# Shaping an antibody Fv against archaeal Rpo11

The target is Rpo11, a subunit of the archaeal DNA-directed RNA polymerase.

Target sequence: MELNIIKEEKDMLQVELVGETHTLANILKEELYEDPKVKGAAYVKEDSLTSNPRIVIRTSGKKPMTALKDAAKRIQKQTDDFVSKFERAN

Starting Fv: VH: EVQLVESGGGLVQPGGSLRLSCAASGFSISVSSIHWVRQAPGKGLEWVASINGLLDKISYADSVKGRFTISADTSKNTAYLQMNSLRAEDTAVYYCARVRVPLFFPGSGFSFDYWGQGTLVTVSS VL: DIQMTQSPSSLSASVGDRVTITCRASQSISNYLAWYQQKPGSAPSLLIYSASSLQSGVPSRFSGSRSGTDFTLTISSLQPEDFATYYCQQGNRSYPITFGQGTKVEIK

Predicted complex (target, then binder):
Amino acid sequence: MELNIIKEEKDMLQVELVGETHTLANILKEELYEDPKVKGAAYVKEDSLTSNPRIVIRTSGKKPMTALKDAAKRIQKQTDDFVSKFERAN
Amino acid sequence: EVQLVESGGGLVQPGGSLRLSCAASGFSISVSSIHWVRQAPGKGLEWVASINGLLDKISYADSVKGRFTISADTSKNTAYLQMNSLRAEDTAVYYCARVRVPLFFPGSGFSFDYWGQGTLVTVSS
Amino acid sequence: DIQMTQSPSSLSASVGDRVTITCRASQSISNYLAWYQQKPGSAPSLLIYSASSLQSGVPSRFSGSRSGTDFTLTISSLQPEDFATYYCQQGNRSYPITFGQGTKVEIK
């Protein structure tokens, strides 16, 4: 999945998701909602024939880019923890 | 169109320094993972360093730790490799490459979907 | 570190031949393996990711497979433009990222 920054403002970030990663986009959106400073995270679908999916992130008290990166770090830690436990059990 | 363009290679004496640049276009390095991979003349590929803008993580190969520093300037959409205390064994073509997916998932791994053309570094007395 | 042992180091084949290149990981890497093609004077280009997924724009004569820690790149019908060196690369979550030593394919 490619993340492309479409628009960045003080309290709003719009990113475009390039590639075949709707599953990853949904995981990212769900993780963003775990941050109490994220006031909105919307998965915007434009015309499916011509456009990539977009996530619009709105925050208060934290930059939207920081919220995106914090969510990505949490996702990566959860994935690493899962893989570690699976490797130990086998 | 995604592109990576390396520059800054050249001839340098042992113990010298060079700074390589990797100018990116068509994507944002602030949310991507950029790696340096080198190839000595007539040899295979060796991973050198990475900077992951999405995870704010930097990693180095043991052979370059303490001598090389990877960095990025998001305002110029450019990654850098500062190479100090250069040795003859650092002679190589240096490529910058982007990881296809900057997060690691089960069923996915790190692979490099776009590469620059390479820049030659020659360390010779 | 995860060592990737690639074989053969070189091969010579005719147009139309089926070519196989193998790569073995020194420990389990799941399906986190990529294959690259490198032509003389050029950067590597991605052929296969996740052991068997074909990169966009890559001809369907290329395929990848996995059996445990053994991985295979297959060219079903070798073409003149397939003259190149091929590398496997493990992309496990642990650094360093490592490559096989390469396989030079020469077209007779």
């Amino acid at each position: 999945m490619e993340l492309n920054i479409i628009k960045e403002e003080k309290d709003m970030l719009q990113v475009e998701l390039v590639g075949e990663t709707h599953t990853l986009a949904n995981i990212l959106k769900e993780e963003l909602y775990e941050d109490p400073k994220v006031k909105g995270a919307a998965y915007v679908k434009e015309d499916s024939l011509t456009s990539n999916p977009r996530i619009v992130i709105r925050t208060s008290g934290k930059k939207p880019m920081t919220a995106l990166k914090d969510a990505a770090k949490r996702i990566q830690k959860q994935t690493d923890d899962f893989v570690s436990k699976f490797e130990r059990a086998n | 169109e995604v592109q990576l363009v390396e520059s800054g290679g050249g001839l340098v004496q042992p113990g010298g320094s060079l700074r390589l640049s990797c100018a990116a276009s068509g994507f944002s390095i602030s949310v991507s993972s950029i790696h340096w991979v080198r190839q000595a003349p007539g040899k295979g590929l060796e991973w050198v360093a990475s900077i992951n803008g999405l995870l704010d993580k930097i990693s180095y190969a043991d052979s370059v730790k303490g001598r090389f520093t990877i960095s990025a300037d998001t305002s110029k959409n450019t990654a850098y490799l500062q190479m100090n205390s250069l040795r003859a064994e650092d002679t190589a073509v240096y490529y910058c490459a982007r990881v296809r997916v900057p997060l690691f998932f089960p069923g996915s791994g790190f692979s490099f979907d776009y590469w620059g053309q390479g820049t030659l570094v020659t360390v010779s007395s | 570190d995860i060592q990737m042992t690639q074989s053969p180091s070189s091969l010579s084949a005719s147009v139309g031949d089926r070519v196989t290149i193998t790569c073995r990981a020194s420990q389990s890497i799941s399906n986190y393996l990529a294959w690259y093609q490198q032509k003389p004077g050029s950067a590597p280009s991605l052929l296969i990711y996740s052991a068997s997924s074909l990169q966009s724009g890559v001809p369907s004569r290329f395929s990848g497979s996995r059996s445990g820690t053994d991985f295979t790149l297959t060219i079903s019908s070798l073409q003149p433009e397939d003259f190149a060196t091929y590398y496997c690369q493990q992309g496990n979550r642990s650094y360093p990222i490592t490559f096989g030593q390469g396989t030079k394919v020469e077209i007779k």

The site combines the target's N-terminal residues (M1, E2, L3 and I5), helical L24 and I27, and a helical face running from M65 to E87. Numbering is sequential along each chain, not by an antibody convention. Binder residues are marked VH or VL, and unmarked residues belong to the target. All structures and effects on binding here are computed estimates, untested by experiment.

## 1. VH 101

The first substitution is V to D at position 101 of VH, in CDR-H3, where valine packs against M1. It is predicted to destabilize the complex severely. No reliable binding pose emerges, probably because a carboxylate is costly to bury beside methionine. The starting Fv remains the working design.

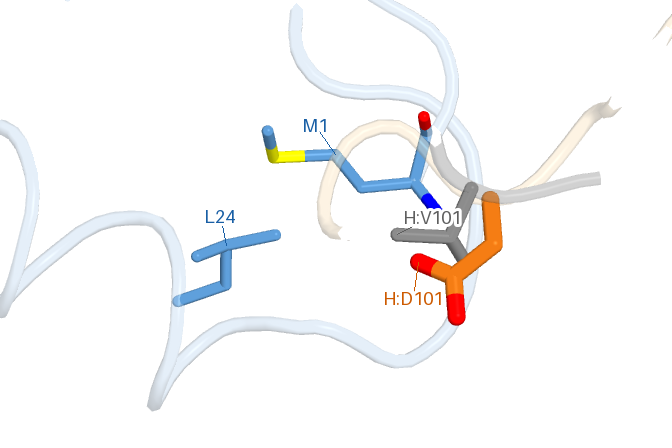
VH V101D near M1 and L24, overlaid on the earlier pose, with the old side chain gray, the new one orange and target residues blue. In every panel, a dashed line is a polar contact in that particular model; only those that persist from model to model count as bonds in the text.

## 2. VH 101 and VL 94

VH V101 changes again, V to T at position 101, alongside S to F at position 94 of VL, a CDR-L3 serine with no steady contact. The pair is expected to help and becomes the working design. VH T101 hydrogen-bonds to the M1 backbone, while VL F94 grazes E87. Threonine keeps valine's shape and adds an uncharged hydroxyl, which may suit this spot, though either substitution could supply the gain.

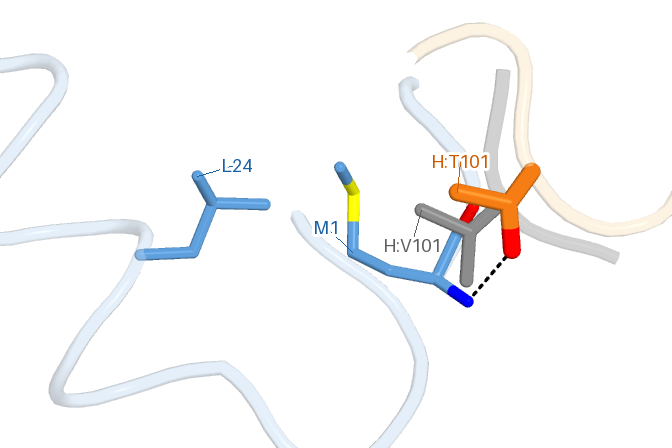
VH V101T beside M1 and L24.

## 3. VH 30, 100 and 101

VH takes S to E at position 30, R to A at position 100 and T to I at position 101. The serine brushes I5, M65 and K69, the arginine brushes M1 and E2, and the threonine bonds to M1.

Together they are expected to hurt badly. VH E30 forms a salt bridge with K69 but approaches the like-charged E8. VH I101 packs on M1 without the hydrogen bond, and CDR-H3 loses packing on Q76 and F82, suggesting a shifted loop.

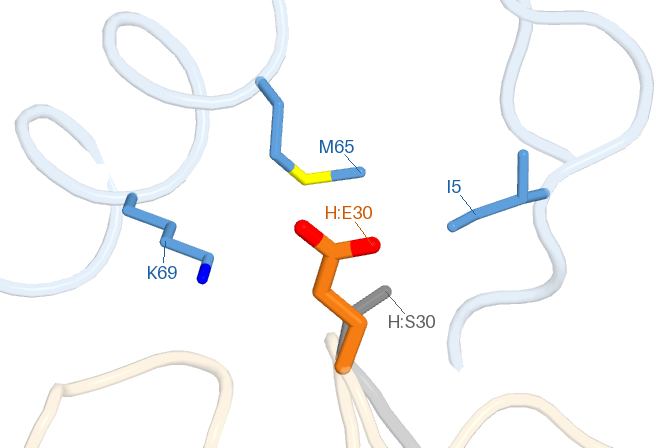
VH S30E with I5, M65 and K69.

## 4. VH 98 and 104, VL 93

This variant makes R to F at position 98 and F to S at position 104 in VH, and R to F at position 93 in VL. VH R98 pairs with E2, the VH F104 backbone bonds to Q76, and VL R93 packs on V83 and pairs with E87. Strong destabilization is predicted, with no dependable pose. Removing the arginines' salt bridges is a plausible cause.

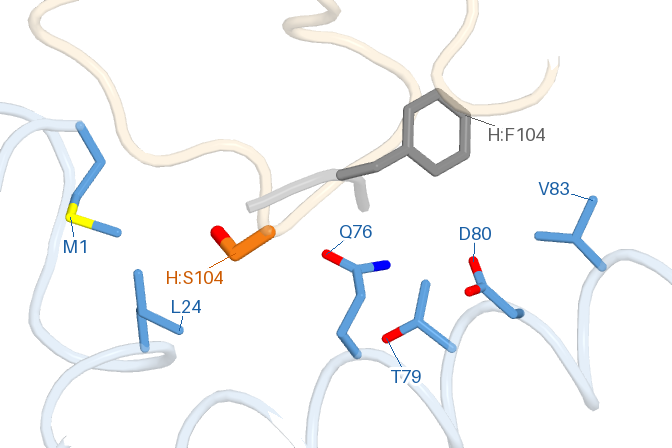
VH F104S overlaid on the earlier pose, near Q76, T79 and D80.

## 5. VH 56 and 104, VL 97

VH receives D to E at position 56 and F to L at position 104, and VL receives I to A at position 97. The CDR-H2 aspartate pairs with K69 and K73, the phenylalanine's backbone bonds to Q76, and the isoleucine has no steady contact.

The combination is predicted to stabilize the complex, and all three enter the working design. VH E56 packs on both lysines and pairs with K73, while the VH L104 backbone reaches T79 as well as Q76. New hydrogen bonds join VH S30 to K69 and VH L103 to M1, although VH T101 loses its bond and some packing on I5 and V83 disappears. CDR-H3 may sit better, but no single substitution can be credited.

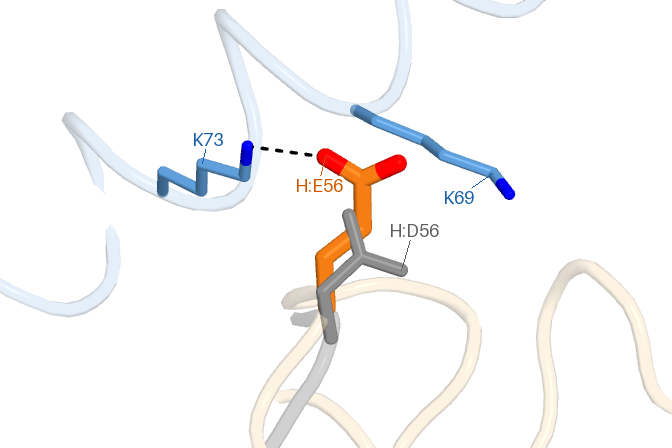
VH D56E beside K69 and K73.

## 6. VH 104 and 106, VL 93

Next come L to D at position 104 and P to V at position 106 in VH, with R to Y at position 93 in VL. The leucine's backbone bonds to Q76 and T79, the proline packs on T79, F82 and V83, and the arginine now engages T79 and D80.

The variant is expected to hurt greatly, and its placement is uncertain. Adding an acid near D80 while removing that residue's positive partner may be unfavorable, as may losing proline's rigidity.

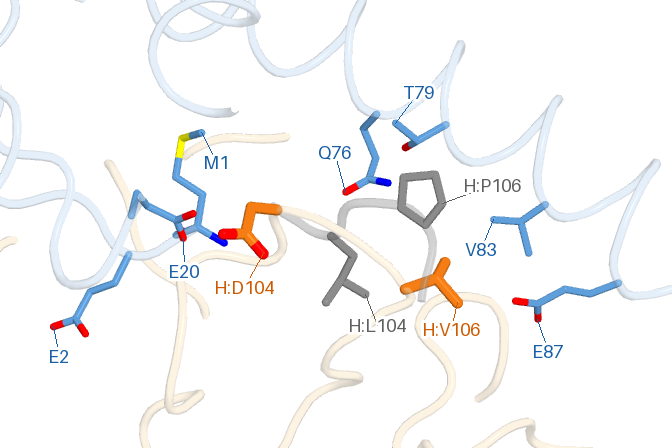
VH P106V and L104D overlaid on the earlier pose, near Q76, T79 and V83.

## 7. VH 100 and 107, VL 30

Here VH has R to S at position 100 and G to N at position 107, and VL has S to E at position 30. Only the arginine touches the target, lightly, at E2. A large loss of stability is predicted. The new residues make little or no contact, yet CDR-H3 loses hydrogen bonds to M1 and T79 and packing on I27. The replaced arginine or glycine may support the loop's shape.

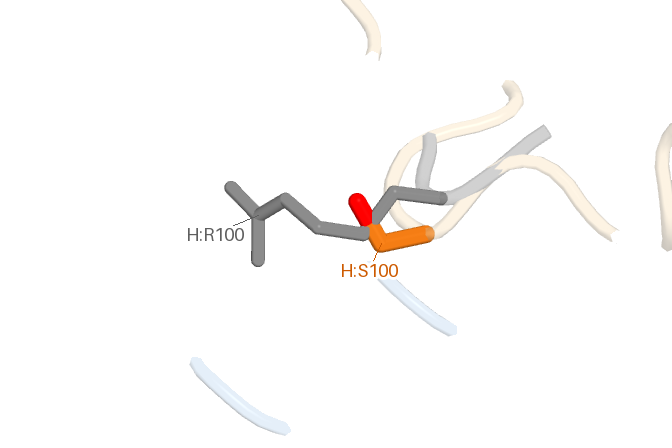
VH R100S, with no target residue close enough to draw.

## 8. VH 30

S to E at position 30 of VH returns alone, replacing a serine whose backbone bonds to K69. Predicted stability is essentially unchanged, so serine stays. The glutamate packs on M65 and K69 and pairs with the lysine, but repulsion from E8 may cancel the benefit. This suggests that the other substitutions drove variant 3's loss, although the background differs.

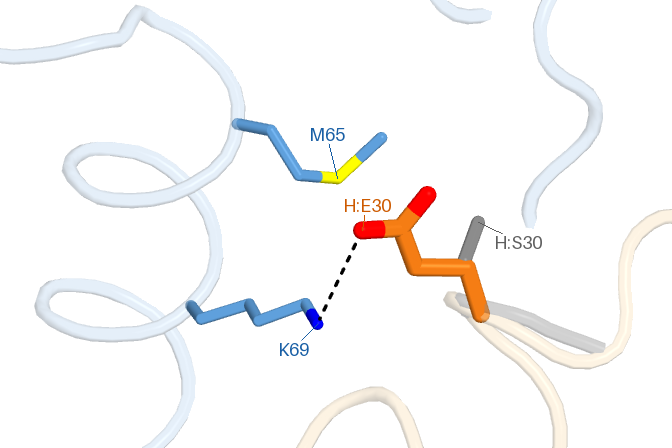
VH S30E against M65 and K69.

## 9. VH 103 and VL 30

L to P at position 103 of VH accompanies S to R at position 30 of VL. The leucine packs among M1, A72, I75 and Q76 and shares a backbone hydrogen bond with M1, while the serine has no steady contact. The pair is predicted to be highly destabilizing, leaving no convincing pose. Proline lacks both leucine's reach and a backbone NH, making it the likelier cause.

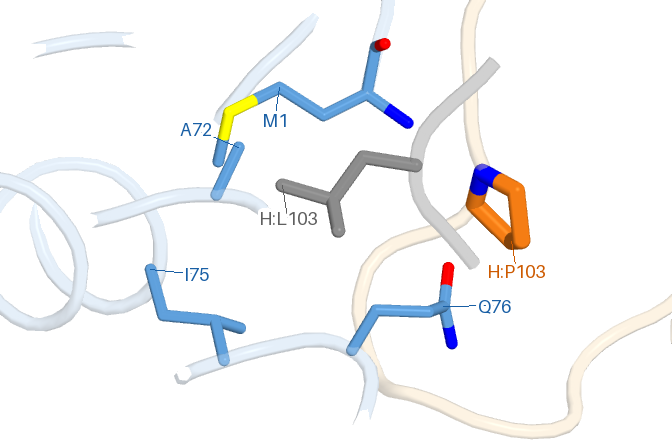
VH L103P overlaid on the earlier pose, among M1, A72, I75 and Q76.

## 10. VH 56

E to S at position 56 of VH replaces the glutamate that lies against K69 and K73 and pairs with the latter. This is expected to hurt. Serine only skims K73, apparently lacking the length and charge that suit these lysines.

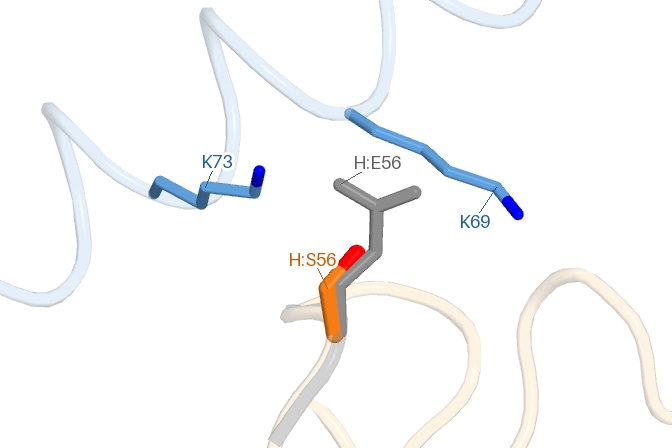
VH E56S near K69 and K73.

## 11. VH 28 and 55, VL 93

VH gets S to A at position 28 and L to F at position 55, and VL gets R to G at position 93. The serine grazes I5, the leucine packs on A72, K73 and Q76, and the arginine engages T79 and D80. The complex is predicted to be far less stable, with no trustworthy pose. Phenylalanine may crowd the helix, and glycine cannot make the arginine's salt bridge.

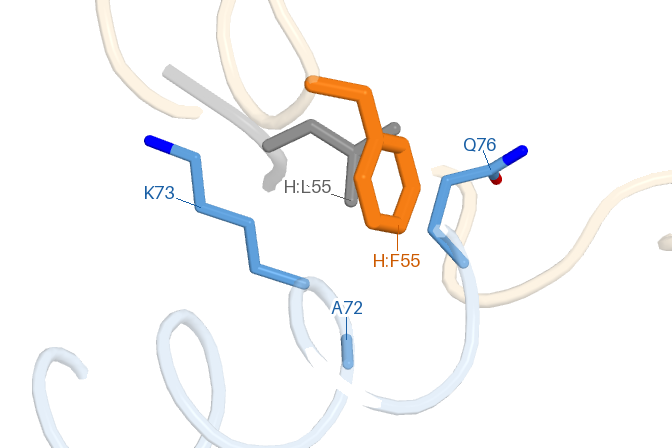
VH L55F beside A72, K73 and Q76.

## 12. VH 103 and 105, VL 30

The substitutions are L to W at position 103 and F to V at position 105 in VH, plus S to N at the noncontacting position 30 in VL. The leucine packs on M1, A72, I75 and Q76, and the phenylalanine on M1, L24, I27 and I75.

This variant is expected to hurt substantially. VH W103 reaches L28 but loses the M1 hydrogen bond, VH V105 retains only L24, and neighboring contacts with T79 and F82 go. Extra bulk at one position apparently cannot replace bulk removed at the other.

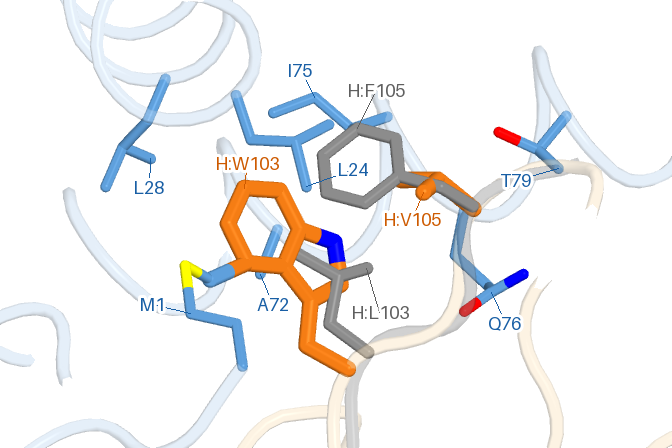
VH L103W and F105V among M1, L24, L28, A72 and I75.

## 13. VL 94

F to V at position 94 of VL replaces a ring that now packs on D80, V83 and S84. Alone, it is predicted to destabilize the complex sharply. Valine makes no steady contact, and VH L103 loses its hold on M1 and I75. The ring seems to reach the helix where a short side chain cannot, perhaps steadying the whole interface.

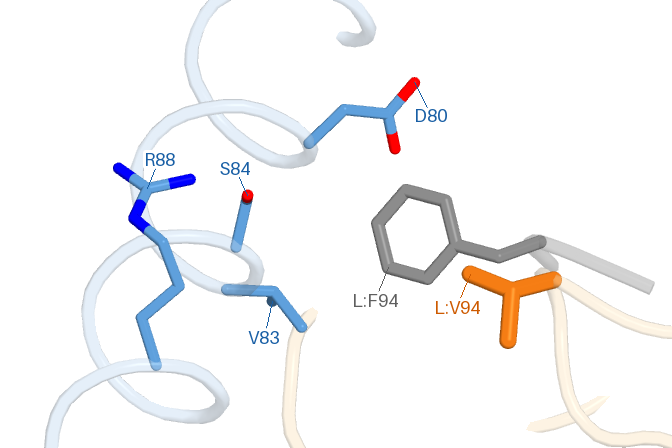
VL F94V near D80, V83, S84 and R88.

## 14. VH 99

V to L at position 99 of VH alters a CDR-H3 residue with no steady target contact. It is expected to help and joins the working design. Leucine also stays clear of the target, so the contacts do not explain the gain. Better internal support for the loop is one possibility.

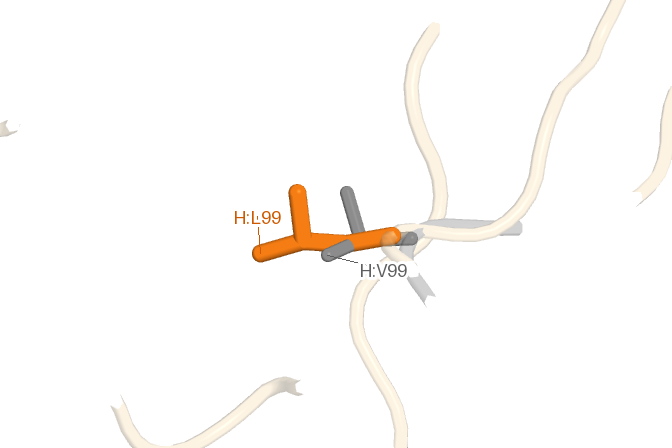
VH V99L, with no target residue near enough to show.

## 15. VH 98, 104 and 105

VH takes R to Y at position 98, L to T at position 104 and F to H at position 105. These residues supply, respectively, the E2 salt bridge, backbone bonds to Q76 and T79, and packing on M1, L24, I27 and I75. Severe destabilization is predicted, and no pose is reliable. Losing the charge pair and putting polar histidine into a hydrophobic patch could both contribute.

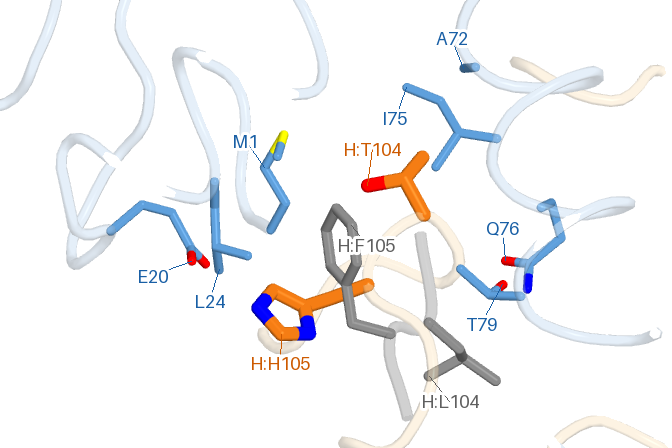
VH F105H and L104T overlaid on the earlier pose, near M1, L24, I75, Q76 and T79.

## 16. VH 54 and 55, VL 92

L to F at position 54 and L to P at position 55 in VH accompany N to D at position 92 in VL. VH L54 packs on L3 and A72, VH L55 on A72, K73 and Q76, and VL N92 brushes E87. The set is expected to hurt considerably, and the binding mode is unresolved. Reshaping CDR-H2 may spoil its fit, while aspartate may repel E87.

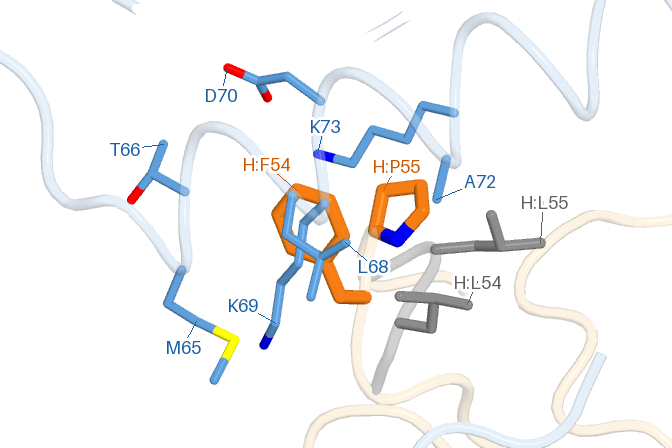
VH L54F and L55P overlaid on the earlier pose, near K69, A72 and K73.

## What the predictions favor

Variant 14 is the best design, with a confidently modeled interface and far better predicted binding than the start. It carries VH E56, L99, T101 and L104, and VL F94 and A97.

Final Fv: VH: EVQLVESGGGLVQPGGSLRLSCAASGFSISVSSIHWVRQAPGKGLEWVASINGLLEKISYADSVKGRFTISADTSKNTAYLQMNSLRAEDTAVYYCARLRTPLLFPGSGFSFDYWGQGTLVTVSS VL: DIQMTQSPSSLSASVGDRVTITCRASQSISNYLAWYQQKPGSAPSLLIYSASSLQSGVPSRFSGSRSGTDFTLTISSLQPEDFATYYCQQGNRFYPATFGQGTKVEIK

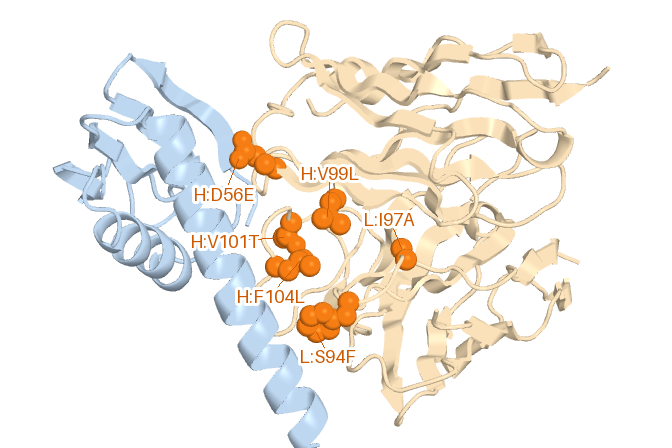
The final complex, with the target pale blue, the binder pale orange and side chains that differ from the start as orange spheres.

The predictions favor a hydrophobic center, with VH L103 and F105 against M1, L24, I27, A72 and I75, and VH P106 against T79, F82 and V83. VH L54 and L55 cover the helix around A72, while the VH L104 backbone bonds to Q76 and T79. Complementary charges lie around this center: VH R98 at E2, VH E56 at K73 and VL R93 at D80.

Single substitutions give the firmest guidance, favoring a large aromatic residue at VL 94, glutamate over serine at VH 56, leucine over valine at VH 99, and a small uncharged residue over aspartate at VH 101. An acid at VH 30 offers no predicted gain. Combined substitutions argue more tentatively against removing the arginines, shrinking VH F105 or making it polar, and adding proline or extra bulk where leucines already fit.